Biochemist: The target is an ArsC family protein from Pseudomonadota.

Target sequence: MTTLYGIKNCDTVKKARSWLEQHKVDYRFHDFRADGLTSAQVETWIAEIGLDALVNKRSTTWKELDDAIKNNFSEATAAKVISANPTLIKRPLLDTGKQKHVGFKDTEYGAIFN

Starting minibinder: SLDEILAAIYLKEVDIMSKLSKKQKKEQIKITKIIIKIYEFKHKNATSKDDKELYKKLVKLNKSILMMKQNLYLQ

A model of the two together, with the target as the first chain:
Amino acid sequence: MTTLYGIKNCDTVKKARSWLEQHKVDYRFHDFRADGLTSAQVETWIAEIGLDALVNKRSTTWKELDDAIKNNFSEATAAKVISANPTLIKRPLLDTGKQKHVGFKDTEYGAIFN
Amino acid sequence: SLDEILAAIYLKEVDIMSKLSKKQKKEQIKITKIIIKIYEFKHKNATSKDDKELYKKLVKLNKSILMMKQNLYLQ
């Protein structure tokens, strides 16, 4: 089962959803705000794709986090921080069941789905 | 270090918040807002540089805690 994660009103997420629908890919959309996110789920994402690939440190969410949290941000602490602040996640996140992919580009989705 | 202690406090608050009922989460948000007001008052009235900096850090930490609590309450 393919799941697309993100925030419903994000432009890049909308582009990814339009591409999937146009190409008749069966998928489920998971909205971080409406549907939530657990620290256990984030731990699996960190393990599979890496913390640096997952987290947008240029986001307003990151910039507004207290310095103590940012200075102590590591694989041991990150999952809880991210699950409580899911707008830290680069979006969209595509999970095909076989691989996970961050971001959206036509060519990349074409390669993933053939 | 002080930053390590502050980060540990934040992470503990995440753990506590995640186990609470919806009603308990709402009460936690109210309590955190009161704590912020108290530290803002202490920051404004602190006379030493060290106390002023400490209370400023506590205000910022509790604002991050408030944001986290509000996010988890809406889930």

Structural biologist: Structures and outcomes alike are computed here, with no assay behind them.

Biochemist: The binder's Leu11, in helix 1, rests against the target's Thr77 and Lys80. Is the L11H mutant predicted to outperform the starting design?

Structural biologist: No, it underperforms by a wide margin, and the prediction cannot place it reliably on the target. A polar ring probably substitutes poorly for leucine against the threonine methyl and lysine's hydrocarbon stem. Leu11 stays.

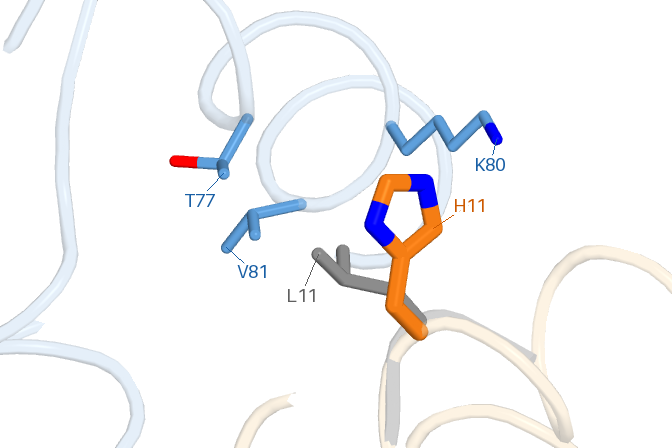
L11H overlaid on the earlier pose, with the old side chain gray, the new one orange, and target Thr77, Lys80 and Val81 blue. In every panel, a dashed line is a polar contact in that particular model; the text goes by what most predictions agree on, which may be fewer bonds.

Biochemist: One turn along, binder Asp15 lies against target Lys80 and forms a salt bridge with it. Tell me plainly whether D15Y helps or harms predicted binding.

Structural biologist: It harms it badly, leaving no trustworthy docking. Tyrosine has no negative charge to pair with the lysine, which may be why. Asp15 is kept.

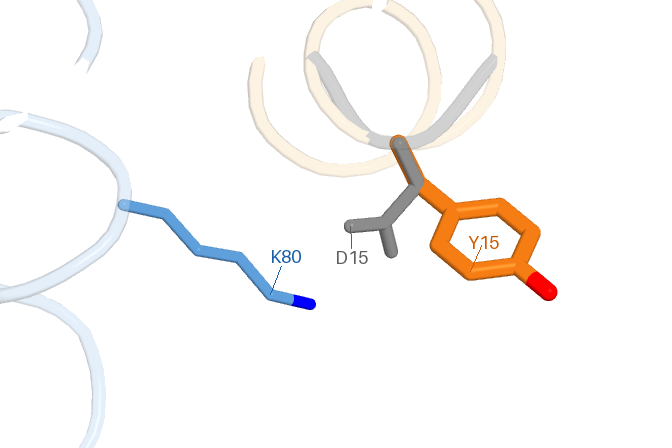
D15Y overlaid on the earlier pose, beside target Lys80.

Biochemist: L11R replaces the binder leucine touching target Thr77 and Lys80. How does it rank against the starting design?

Structural biologist: Far below it in predicted binding, with no dependable bound arrangement. Arginine may repel Lys80, but histidine also fails here, so the likelier shared cause is lost hydrophobic packing.

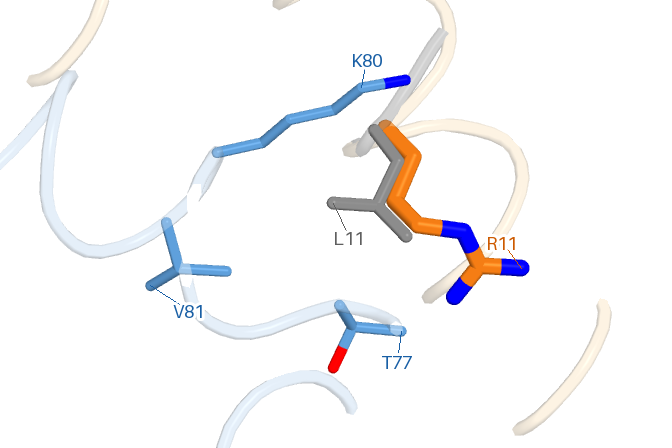
L11R overlaid on the earlier pose, near target Thr77, Lys80 and Val81.

Biochemist: Binder Ala7, also in helix 1, touches target Asn72. Does A7M hurt modelled binding?

Structural biologist: No, it helps greatly. Methionine keeps that contact and also reaches the target's Ile69 and Thr77. Its long, flexible side chain seems to fill space that alanine leaves empty. This mutant becomes the current lead.

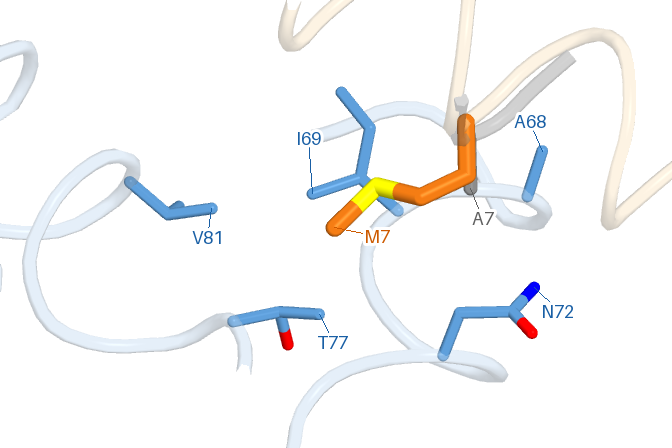
A7M among target Ile69, Asn72 and Thr77.

Biochemist: On the same helix, binder Tyr10 leans on target Ile69 and hydrogen-bonds to Asn85. After Y10R, is the current lead expected to bind more or less avidly?

Structural biologist: Much less avidly, it seems, and its placement becomes uncertain. Arginine can donate hydrogen bonds, but presumably cannot match an aromatic ring against isoleucine. Tyr10 stays.

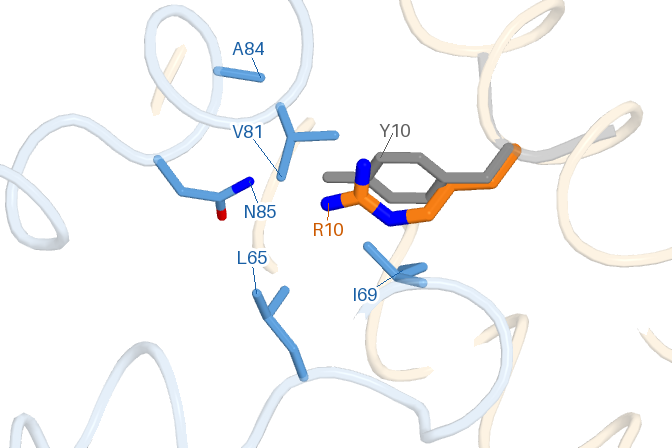
Y10R overlaid on the earlier pose, near target Ile69, Val81 and Asn85.

Biochemist: D15F swaps the binder aspartate paired with target Lys80. Is this mutant predicted to be tighter or looser than the current lead?

Structural biologist: Far looser, with no convincing complex. Phenylalanine, like tyrosine, cannot form the salt bridge. That suggests the charge matters, although both swaps also add bulk.

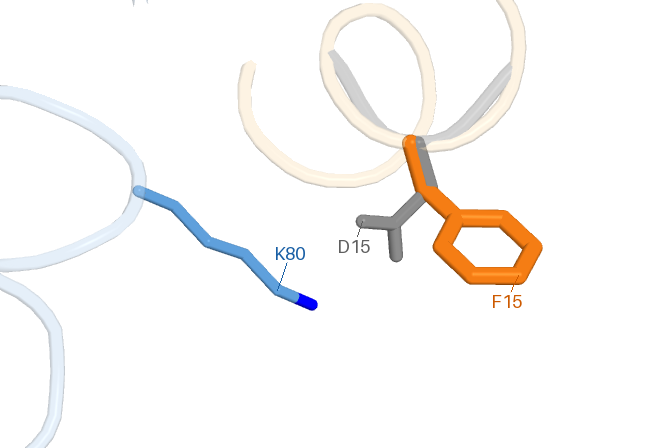
D15F overlaid on the earlier pose, beside target Lys80.

Biochemist: Binder Met7 contacts target Ile69, Asn72 and Thr77. Does M7Y outperform the current lead in computed binding?

Structural biologist: No, it underperforms severely. Tyrosine keeps those partners, adds the target's Ala68 and Val81, and hydrogen-bonds to Thr77, so the contacts don't explain the drop. Perhaps the rigid ring fits less comfortably than a flexible chain. Met7 remains.

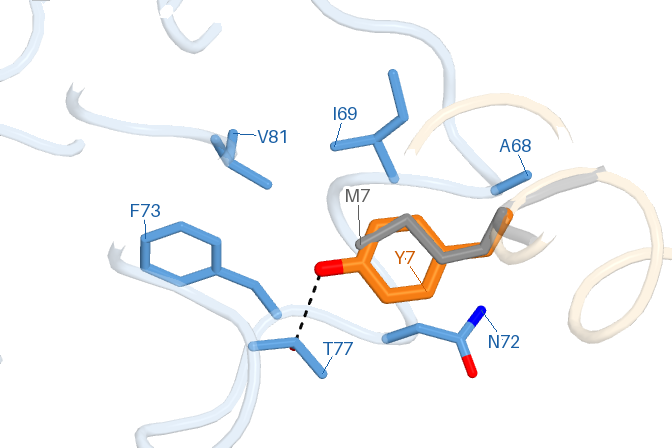
M7Y among target Ala68, Ile69, Asn72, Thr77 and Val81.

Biochemist: Binder Ser18, further along helix 1, makes no consistent contact with the target. Does S18R help or harm predicted binding?

Structural biologist: It helps. Arginine hydrogen-bonds to the backbone of target Leu37 and to both the backbone and side chain of Ser83. Its length apparently brings polar groups within reach, outweighing the loss of binder Met68's contact with target Ala84. S18R joins A7M in the current lead.

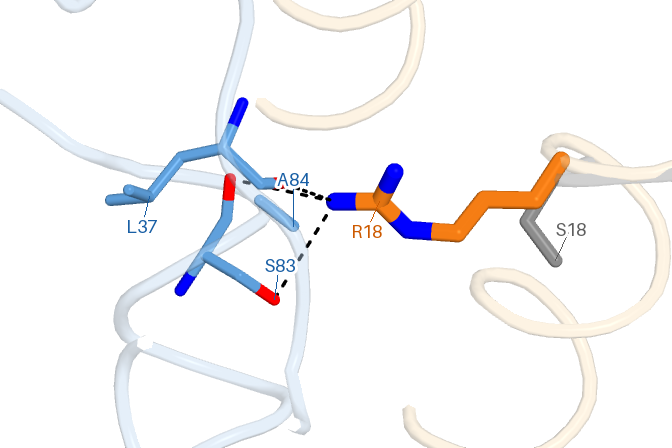
S18R with target Leu37, Ser83 and Ala84.

Biochemist: In helix 3, binder Leu61 hydrogen-bonds through its backbone to target Asp66. Where does L61F rank in modelled binding?

Structural biologist: Above the current lead, so it is carried forward. Phenylalanine lies against Asp66 in place of that bond. Binder Lys57 gains a salt bridge to Asp66, and binder Lys60 also settles against it. Meanwhile, binder Asp3 loses its hydrogen bond to target Asn71 and sits near Asp66's like charge. The benefit may come from this wider adjustment as much as from the ring.

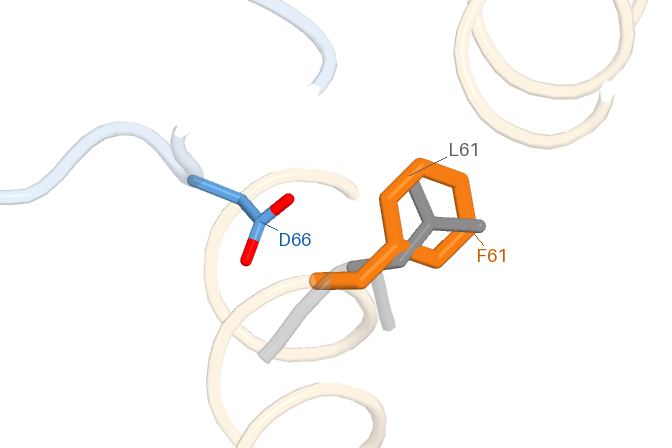
L61F beside target Asp66.

Biochemist: Binder Ser64, in helix 3, hydrogen-bonds to the backbone of target Asp66. Is S64R expected to hurt binding?

Structural biologist: Yes, it hurts greatly, and no reliable binding geometry emerges. A small hydroxyl probably suits this close approach to the backbone, where arginine would crowd it. Ser64 stays.

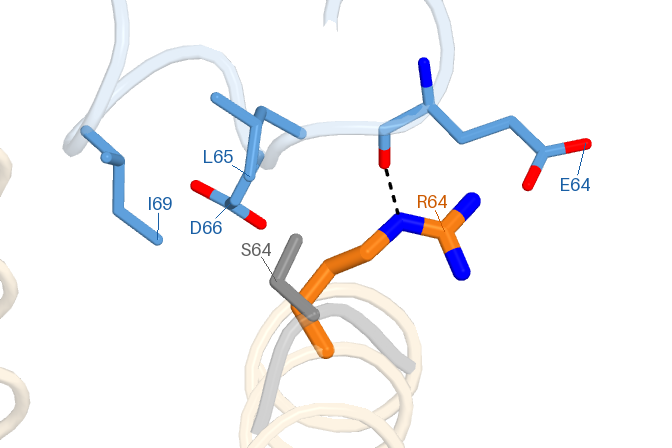
S64R near target Glu64, Leu65, Asp66 and Ile69.

Biochemist: Binder Leu72, late in helix 3, touches target Ala84. After L72M, is predicted binding more or less avid?

Structural biologist: Less avid, it seems. Methionine still touches Ala84, and binder Tyr10 picks up target Val81. However, the binder's Arg18 and Asn71 lose their hydrogen bonds to the target backbone at Ser83 and Ala84, respectively. Branched leucine may seat this region better, and it is retained.

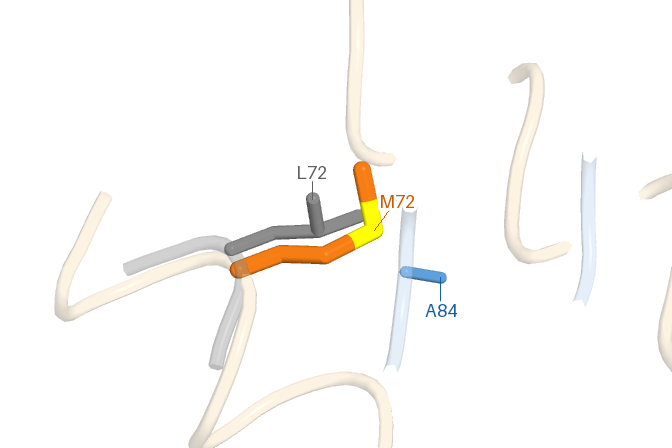
L72M beside target Ala84.

Biochemist: Y10G replaces the binder tyrosine that meets target Ile69 and Asn85. Is the mutant modelled as tighter or looser than the current lead?

Structural biologist: Much looser, without a credible docked position. Glycine offers no side chain for either contact and can destabilize a helix. Together with the arginine result, this suggests a need for tyrosine's ring, its hydroxyl, or both.

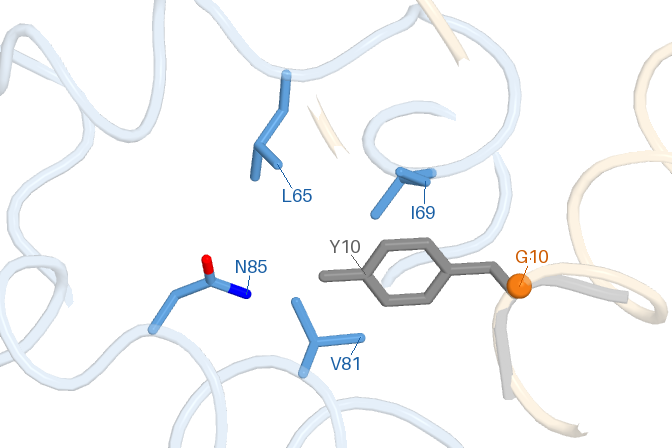
Y10G overlaid on the earlier pose, near target Leu65, Ile69, Val81 and Asn85.

Biochemist: Binder Met67, in helix 3, rests on target Thr61 and Leu65. Is M67R predicted to outperform the current lead?

Structural biologist: No, they perform alike. Arginine trades that packing for a salt bridge with target Glu64 and a hydrogen bond to its backbone, while binder Phe61 gains a backbone hydrogen bond to target Asp66. The gains and losses plausibly cancel. Met67 stays.

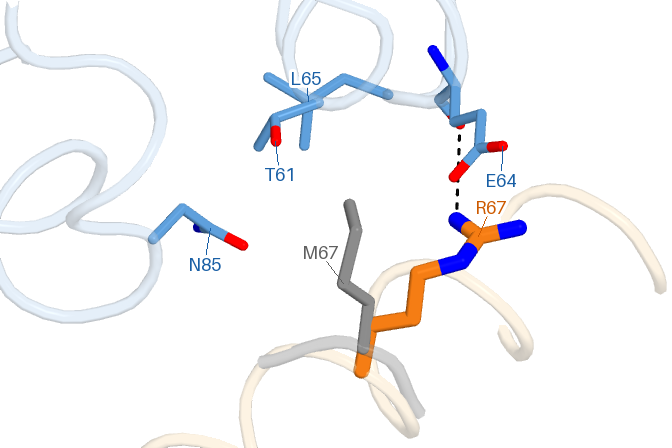
M67R with target Thr61, Glu64 and Leu65.

Biochemist: M7L swaps the binder methionine lying across target Ile69, Asn72 and Thr77. Does it help or harm computed binding?

Structural biologist: It harms it. Leucine keeps only Asn72, though binder Tyr10 gains target Val81. With alanine and tyrosine also behind methionine, the site seems to reward reach combined with flexibility. The swap is dropped.

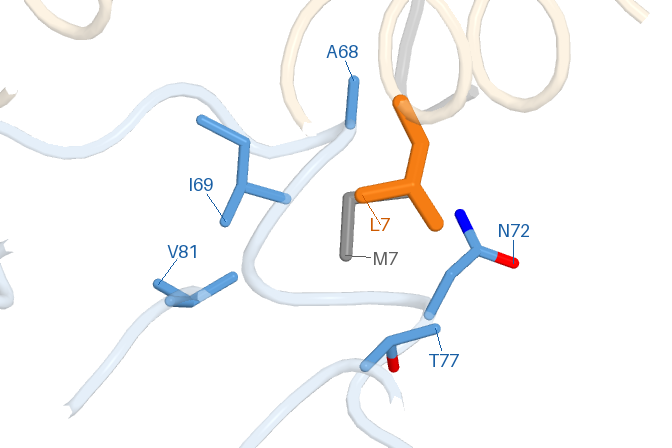
M7L among target Ile69, Asn72 and Thr77.

Biochemist: Binder Tyr39, in helix 2, has no persistent partner on the target. How does Y39L rank in predicted binding?

Structural biologist: Level with the current lead, which stands. Leucine finds no lasting partner either, presumably because the position lies away from the interface.

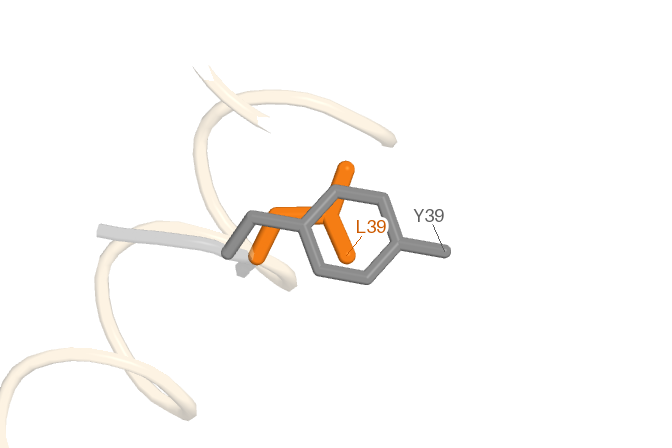
Y39L, with no target residue close enough to draw.

Biochemist: Binder Thr47 sits in a loop, without stable contact with the target. Does T47K hurt modelled binding?

Structural biologist: No, it is essentially unchanged. Lysine also stays clear of the target, so its charge is probably too distant to matter. Thr47 is kept.

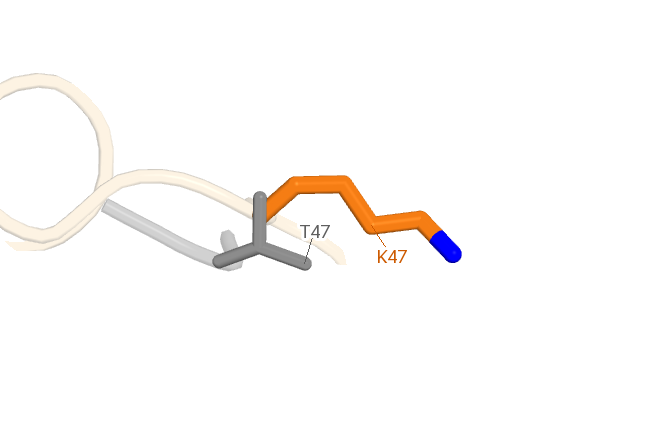
T47K, with no target residue near enough to show.

Biochemist: Which design comes out best overall?

Structural biologist: The one carrying A7M, S18R and L61F. It is predicted to bind far better than the starting design, with a confidently modelled interface.

Final sequence: SLDEILMAIYLKEVDIMRKLSKKQKKEQIKITKIIIKIYEFKHKNATSKDDKELYKKLVKFNKSILMMKQNLYLQ

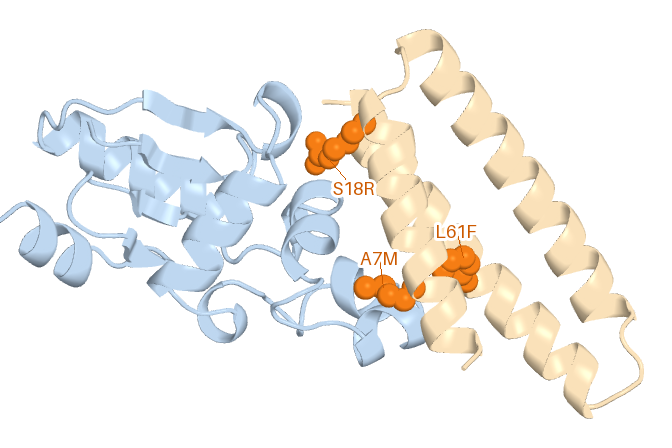
The final complex, with the target pale blue, the binder pale orange, and the side chains changed by A7M, S18R and L61F as orange spheres.

Biochemist: So what does this target want from a binder?

Structural biologist: The predictions favor hydrophobic packing flanked by polar anchors. On binder helix 1, that means flexible Met7 across target Ile69, Asn72 and Thr77, aromatic Tyr10 against target Ile69 and Asn85, and nonpolar Leu11 against target Thr77 and Lys80. The binder's acidic Asp15 pairs with that lysine, and its long Arg18 donates hydrogen bonds to target Leu37 and Ser83.

On binder helix 3, they favor aromatic Phe61 and small, polar Ser64 beside target Asp66, with branched Leu72 on target Ala84. Binder position 67 accepts either methionine's packing or arginine's salt bridge, and the swaps at binder positions 39 and 47 make little difference.

In the binder, the predictions argue against histidine or arginine at 11, aromatics at 15, arginine or glycine at 10, arginine at 64 and methionine at 72. At position 7, alanine, leucine and tyrosine all trail methionine, even though tyrosine touches more of the target, so fit appears to matter more than added contact.